The starting design is a 90-residue helical minibinder that finds no dependable placement on its target, kinase-associated protein B from Marinococcus (the sequence used may be a single domain of it). All structures and outcomes here are computed, and no statement about binding has been checked by experiment.

Target sequence: MEQYRFPYKSGVYVGIPVKENPEQWLMEVQIVLEHPRQGDLHQPKKTNVPIFHERRALAEKEKIWVQKKAVKPLETVPDMTYKESLRQAFDAYEQELESKEDEFSQKSLKTLHAVKADYERQKLL

Starting binder: MKEKIKKKLKEIKYILLELKEYSDDVKNAYKVVEELVKELEEVEGEDEELHEEIKTQVKILIRRKIDFVSVNKKLGEEVYKLLLEILKLL

The two are predicted to dock like this:
Amino acid sequence: MEQYRFPYKSGVYVGIPVKENPEQWLMEVQIVLEHPRQGDLHQPKKTNVPIFHERRALAEKEKIWVQKKAVKPLETVPDMTYKESLRQAFDAYEQELESKEDEFSQKSLKTLHAVKADYERQKLL
Amino acid sequence: MKEKIKKKLKEIKYILLELKEYSDDVKNAYKVVEELVKELEEVEGEDEELHEEIKTQVKILIRRKIDFVSVNKKLGEEVYKLLLEILKLL
């Protein structure tokens, strides 16, 4: 099956289409390319929001309906397992946040550490 | 086993239908559950591959408890309860 790149809630993934309707693909997740951002997607970079969201990456084999226009073909797919891809994507995002001193990045990092603990309990990291 | 699982998935579907306009995560969960119900209605008897697919998706949805309770605590907790009941049947 042909693999595609697609976004979901600031995360970016590789997966395969398993069903469709006229406007959407049902994508099954294979690996994580970019870890989703923490916080409110509608009020980015703000800490004083009603809910500062914890956001986990989509699970391996999770199925997500995505607009067909957002799905892009891949020529080369990273040769890695889901677990390896999650580690890489998580570490890159964590390092980015650790390099910043602003309040949003610090709150995002704190929130991300709660997410990290959950991944560790699941043996995903 | 099929009819018990289908009944519980339908209950989840109706709850998620009520909640889906408040969250894109809940809307996606609704569509996934809706498709599982349709697939159960289309197969004859007990289908091992479909039951494994349902088990996989139910485990994923259980991890999304926060998405449901953040919209509505009582109804989100009921979804979680029903998901656990399905997992026990499988």

Each step makes a mutation in the baseline, the best binder so far. A mutation is carried forward only if it improves on that baseline.

Step 1 changes K to E at position 31, in the binder's second helix. With the starting pose uncertain, K31 has no assignable partner. The predicted effect is neutral, and the baseline stays. E31 rests against target W65, but reversing the charge brings no clear gain.

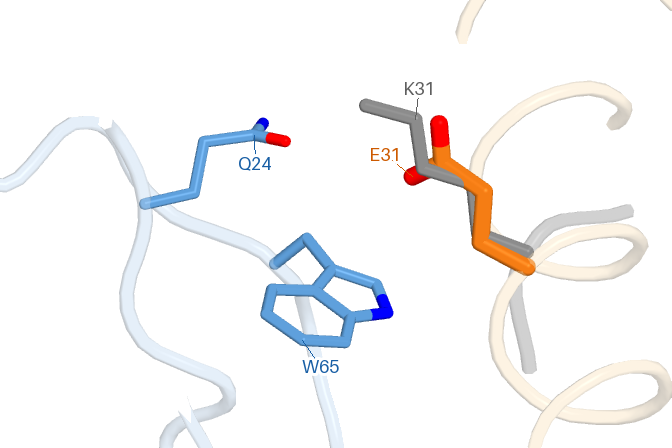
K to E at position 31 near target Q24 and W65, with the old side chain gray, the new one orange and target residues blue. Dashes in these pictures mark polar contacts in a single prediction; a bond that most other predictions lack is treated as absent in the text.

Step 2 changes D to K at position 25, also in helix 2 and also without a known partner. The variant underperforms in silico. It still has no reliable placement, so there are no contacts to explain the decline.

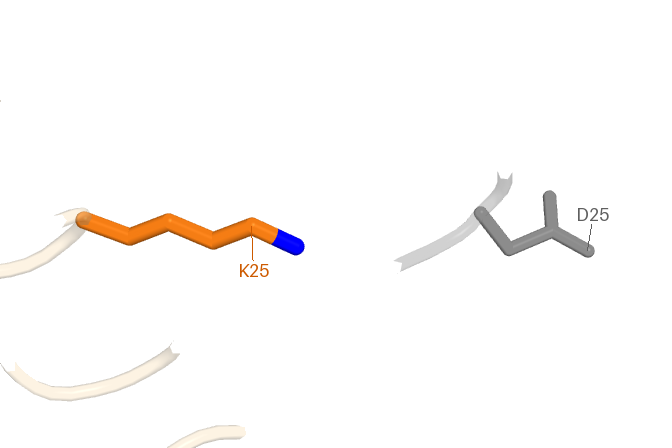
D to K at position 25, with the old binder laid onto the new pose and no target residue near enough to draw.

Step 3 returns to the unplaced K31, with K to G at position 31. The predicted effect is positive, and G31 enters the baseline. The binder now has a defined pose, in which the G31 backbone hydrogen-bonds to target W65. Having no side chain probably lets the helix lie close to the large tryptophan ring.

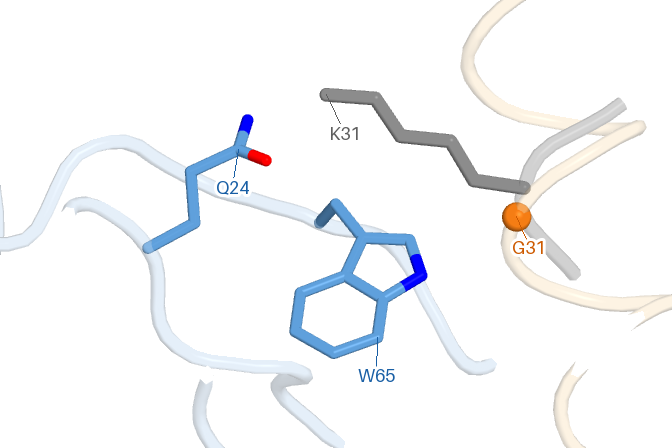
K to G at position 31, beside target Q24 and W65.

In step 4 the mutation is E to V at position 39, where the helix 2 glutamate grazes target K19. It underperforms the baseline in silico. V39 keeps no lasting contact, which suggests that even a loosely placed acid near this lysine is useful.

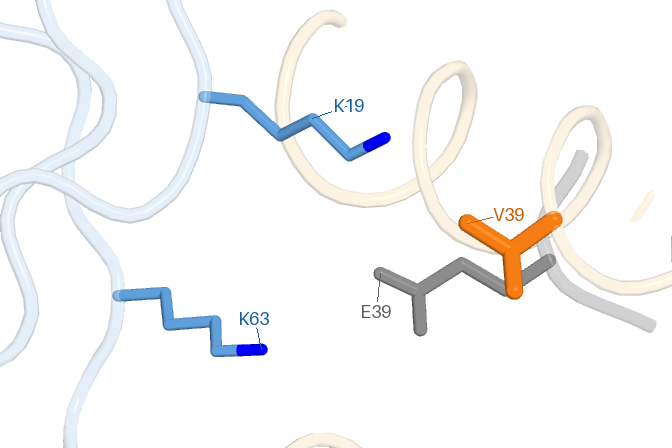
E to V at position 39, with target K19 and K63.

Step 5 tries G to S at position 31, where the glycine backbone bonds to target W65. The predicted effect is negative. S31 both hydrogen-bonds to W65 and lies against it, but binder E53 loses its packing on target K63, and binder Q57 its bond to the K63 backbone. Even a small side chain here may lever the neighboring helix away.

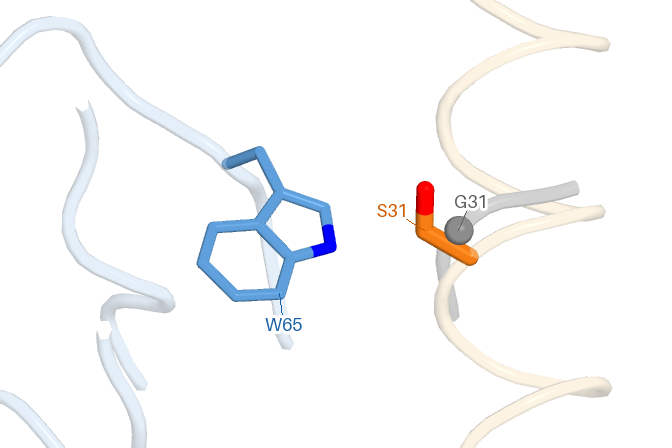
G to S at position 31, next to target W65.

Step 6 moves to helix 3 with Q to F at position 57. Q57 hydrogen-bonds to the backbone of target K61 and K63 and leans on K63. In silico the variant is about level with the baseline, so Q57 stays. F57 has no persistent partner, and the contacts do not explain why losing those bonds costs so little.

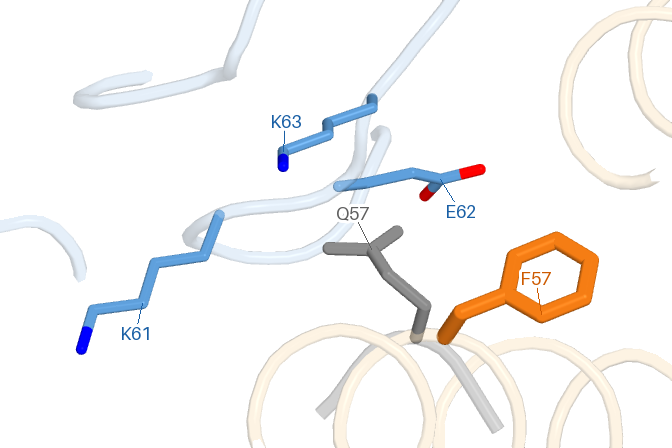
Q to F at position 57, with target K61, E62 and K63.

Step 7 replaces the same backbone-bonding glutamine, this time Q to W at position 57. The predicted effect is strongly negative, and the binder can no longer be placed reliably. Since phenylalanine is tolerated, the bulkier indole is a likelier cause than the lost hydrogen bonds alone.

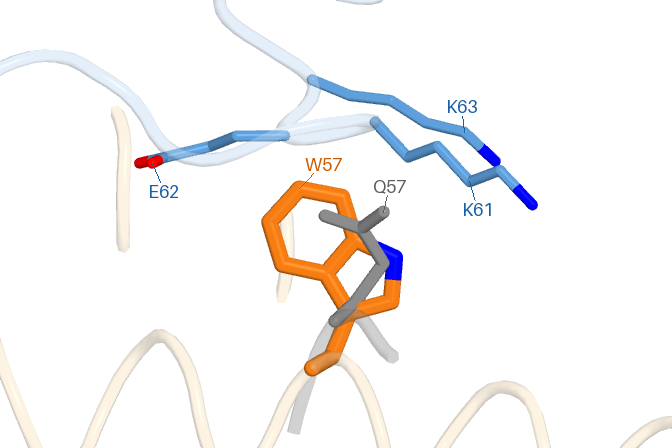
Q to W at position 57, with target K61, E62 and K63.

Step 8 makes T to S at position 56, a helix 3 site that just brushes target K61. This variant underperforms in silico. S56 holds no regular contact, so the threonine methyl may supply a little packing at the rim of the interface.

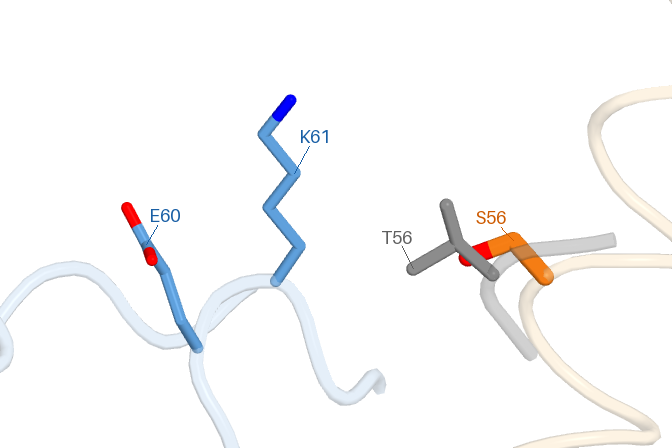
T to S at position 56, near target E60 and K61.

Step 9 is R to Y at position 63 of the binder, whose helix 3 arginine hydrogen-bonds to target Q122 and lies against it. The predicted effect is negative. The pose becomes uncertain, perhaps because a rigid ring cannot reproduce the reach of a long, flexible hydrogen-bond donor.

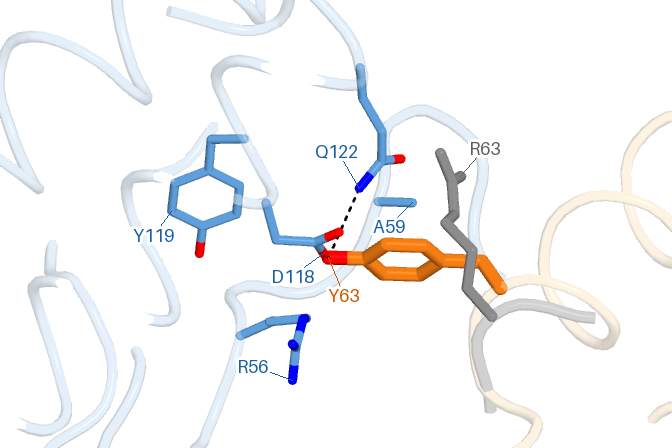
R to Y at binder position 63, among target R56, A59, D118, Y119 and Q122.

Step 10 changes G to I at position 31, the site of the backbone bond to target W65. It underperforms by a wide margin in silico, leaving no trustworthy pose. A branched side chain presumably blocks the close approach, in keeping with the smaller penalty for serine.

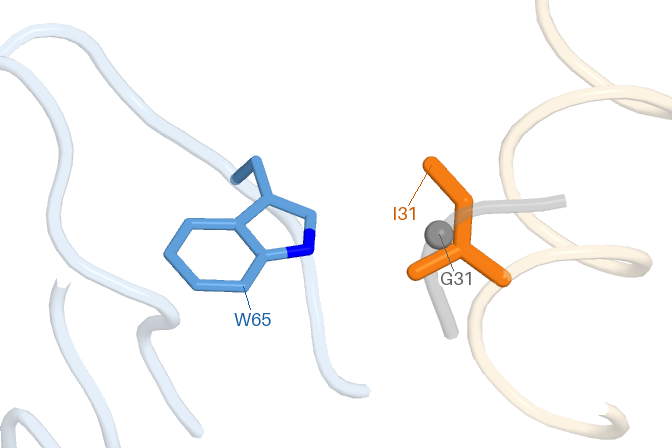
G to I at position 31, facing target W65.

Step 11 takes V to Y at position 32, in helix 2, where valine lightly touches target L26, K63 and W65. The predicted effect is negative. Y32 packs against L26 and K63, but binder E53 and Q57 both lose their packing on K63, and Q57 also loses its bond to that residue's backbone. The ring seems to gain its contacts by crowding out helix 3.

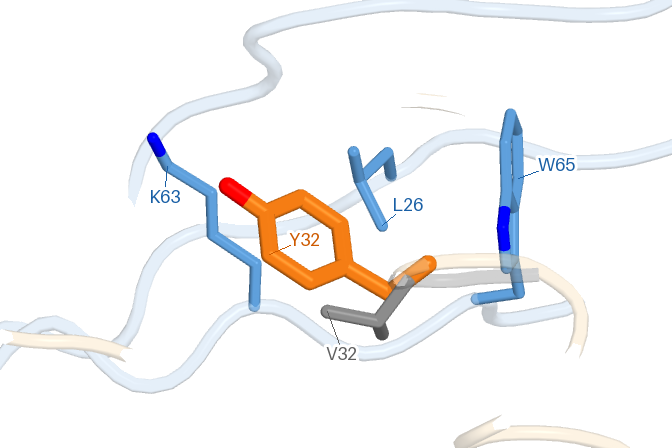
V to Y at position 32, with target L26, K63 and W65.

Step 12 is D to V at position 25. In the present baseline, D25 hydrogen-bonds to target Y8 and forms a salt bridge with target K9. The variant underperforms badly in silico and has no settled placement. Valine can make neither interaction, and together with the earlier lysine result this points to a need for an acid here.

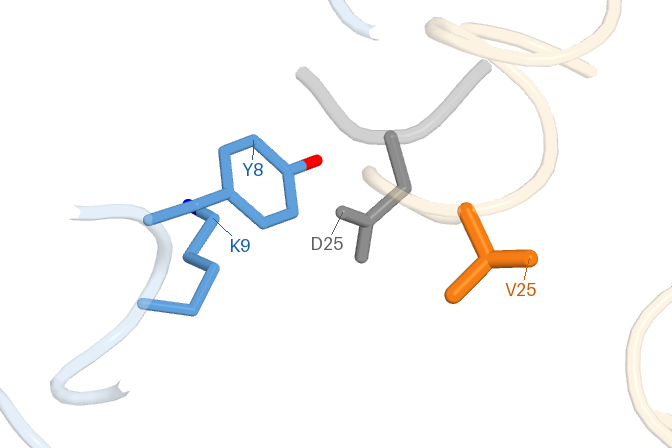
D to V at position 25, beside target Y8 and K9.

Step 13 changes E to S at position 53, where the helix 3 glutamate packs against target K63 and makes a salt bridge with it. The predicted effect is large and positive, so S53 joins G31 in the baseline. Serine hydrogen-bonds to K63, and binder E39 now packs against target K19. A shorter partner for K63 may let both helices seat better, outweighing the lost charge pair.

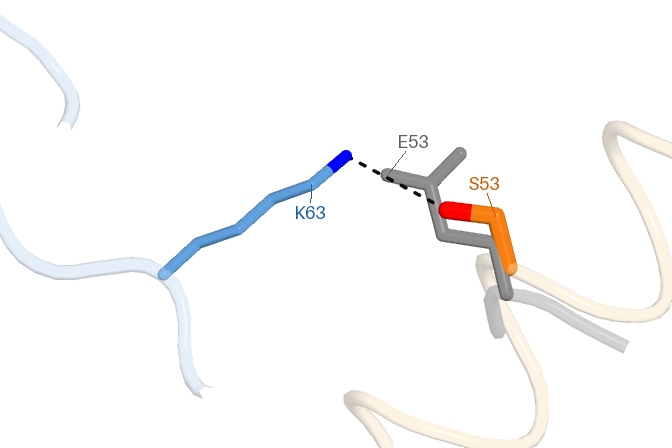
E to S at position 53, next to target K63.

In step 14, I to M at position 60 alters a helix 3 residue that sits on target A59 and E62. In silico it underperforms severely. M60 touches the same pair, but binder D25 loses its bond to target Y8, and binder E39 its packing on target K19. Binder R63 gives up its bond to target Q122 and ends up near the like-charged target R56. The compact, branched shape of isoleucine may set the fit of the whole interface.

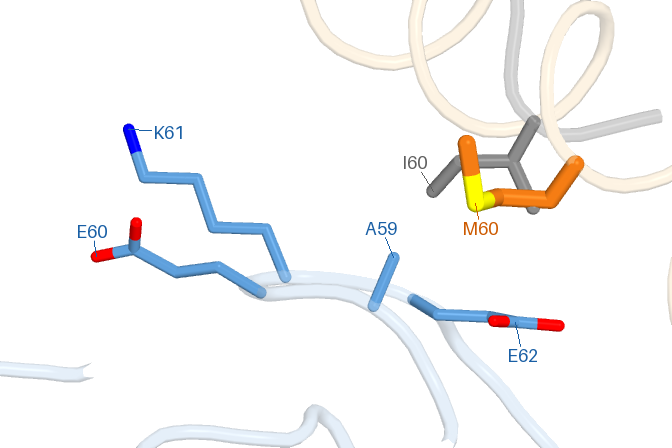
I to M at position 60, with target A59, E60, K61 and E62.

Step 15 repeats Q to W at position 57, now with S53 present. Q57 still bonds to the backbone of target K61 and K63 and rests on K63. The predicted effect is again strongly negative. W57 finds no stable partner and binder E35 comes off target L26, so the smaller residue at position 53 apparently makes no usable room for an indole.

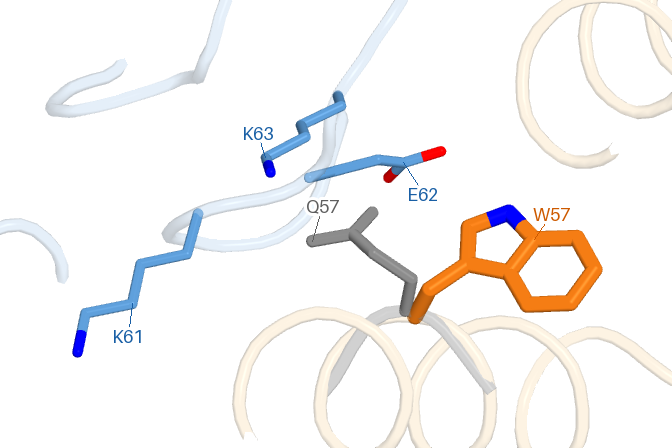
Q to W at position 57 in the S53 binder, with target K61, E62 and K63.

Step 16 changes L to Y at position 61 of the binder, a helix 3 leucine with no sustained target contact. The variant outperforms the baseline in silico, and Y61 is kept. The tyrosine only skims target K63, but binder V32 now packs against K63 and binder Q57 against target E62. The benefit is probably indirect, through better seating of nearby residues.

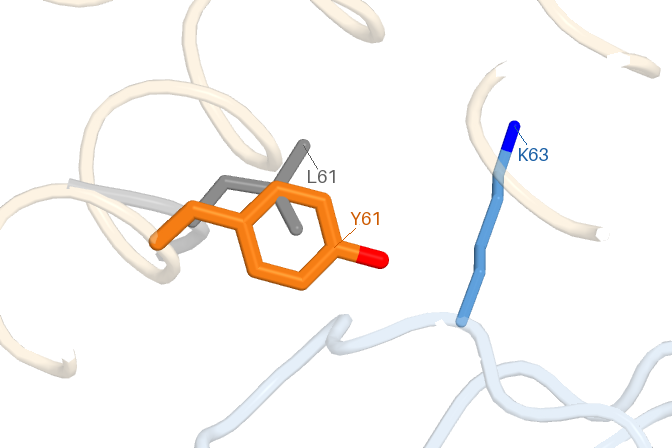
L to Y at binder position 61, near target K63.

Step 17 tries R to N at position 64, where the helix 3 arginine bonds to the backbone of target A57 and forms a salt bridge with target E62. The prediction is essentially unchanged, and R64 stays. N64 hydrogen-bonds to target R56 instead, while packing is lost between binder E35 and target L26 and between binder Q57 and target E62. The new bond may offset these losses.

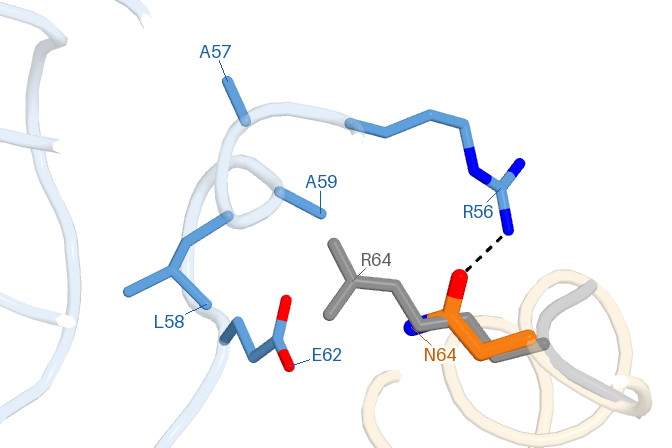
R to N at binder position 64, among target R56, A57, L58, A59 and E62.

Step 18 is E to R at position 39, whose glutamate now packs against target K19 and pairs with its charge. The predicted effect is negative. R39 holds on to nothing, and binder Q57 loses its bond to the target K61 backbone and its packing on target E62. As with valine, losing the acid is the likely cost, and repulsion from K19 may add to it.

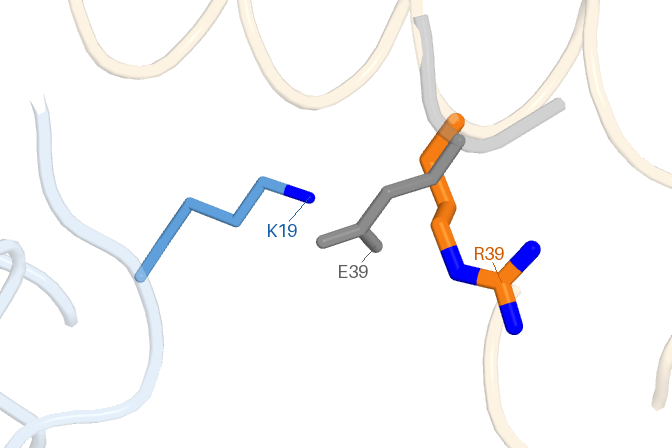
E to R at position 39, beside target K19.

Step 19 changes I to E at position 66, a helix 3 residue with no consistent target partner. It underperforms in silico. E66 has no partner either, yet the pose shifts. Binder Y14 and L17 meet target Q43 and H42, respectively, and binder E18 approaches the like-charged target D40. Meanwhile binder E35 loses its packing on target L26, and binder Q57 its contacts with target K61 and E62. I66 may support the binder's own fold, which a charge could disturb.

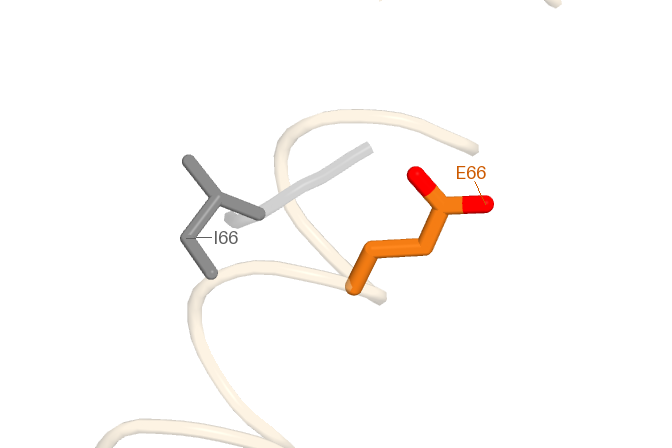
I to E at position 66, with no target residue near enough to draw.

The best design overall comes from step 16 and carries K to G at position 31, E to S at position 53 and L to Y at position 61. It far outperforms the start in silico, and its interface is predicted with confidence.

Final binder: MKEKIKKKLKEIKYILLELKEYSDDVKNAYGVVEELVKELEEVEGEDEELHESIKTQVKIYIRRKIDFVSVNKKLGEEVYKLLLEILKLL

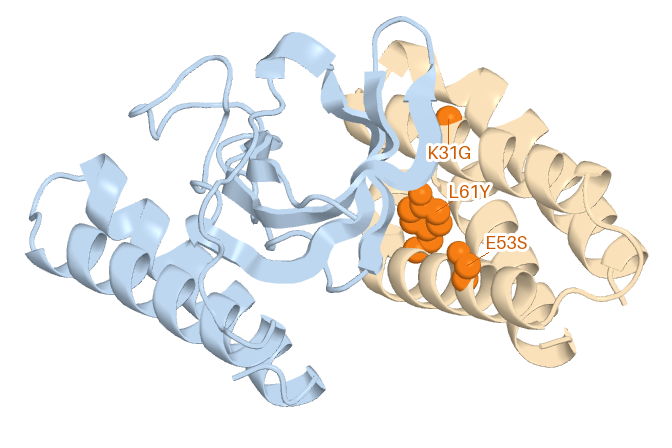
The whole final complex, with the target pale blue, the binder pale orange and side chains that differ from the start as orange spheres.

The predictions favor a binder that lays helices 2 and 3 closely against the target's lysine-rich strands and adjoining loops. On helix 2, they favor an acid at position 25 for target Y8 and K9, and another at position 39 for target K19, which binder E35 also pairs with. Glycine does best of the residues tried at position 31, against target W65. It is flanked by binder N28, which contacts target I64 and W65, and by a modestly sized V32 on target K63. N28 and E35 are never varied, so their roles rest on modelled contacts alone.

On helix 3, the preferences are a short polar S53 for target K63, threonine at 56, a branched I60 over target A59 and E62, tyrosine at 61 and arginine at 63 to reach target Q122. Binder Q57 and R64 hydrogen-bond to the target backbone, although phenylalanine and asparagine, respectively, do about as well. The predictions disfavor added bulk at positions 31 and 32, tryptophan at 57, methionine at 60, loss of the acids at 25 and 39, and an acid in place of the hydrophobic I66.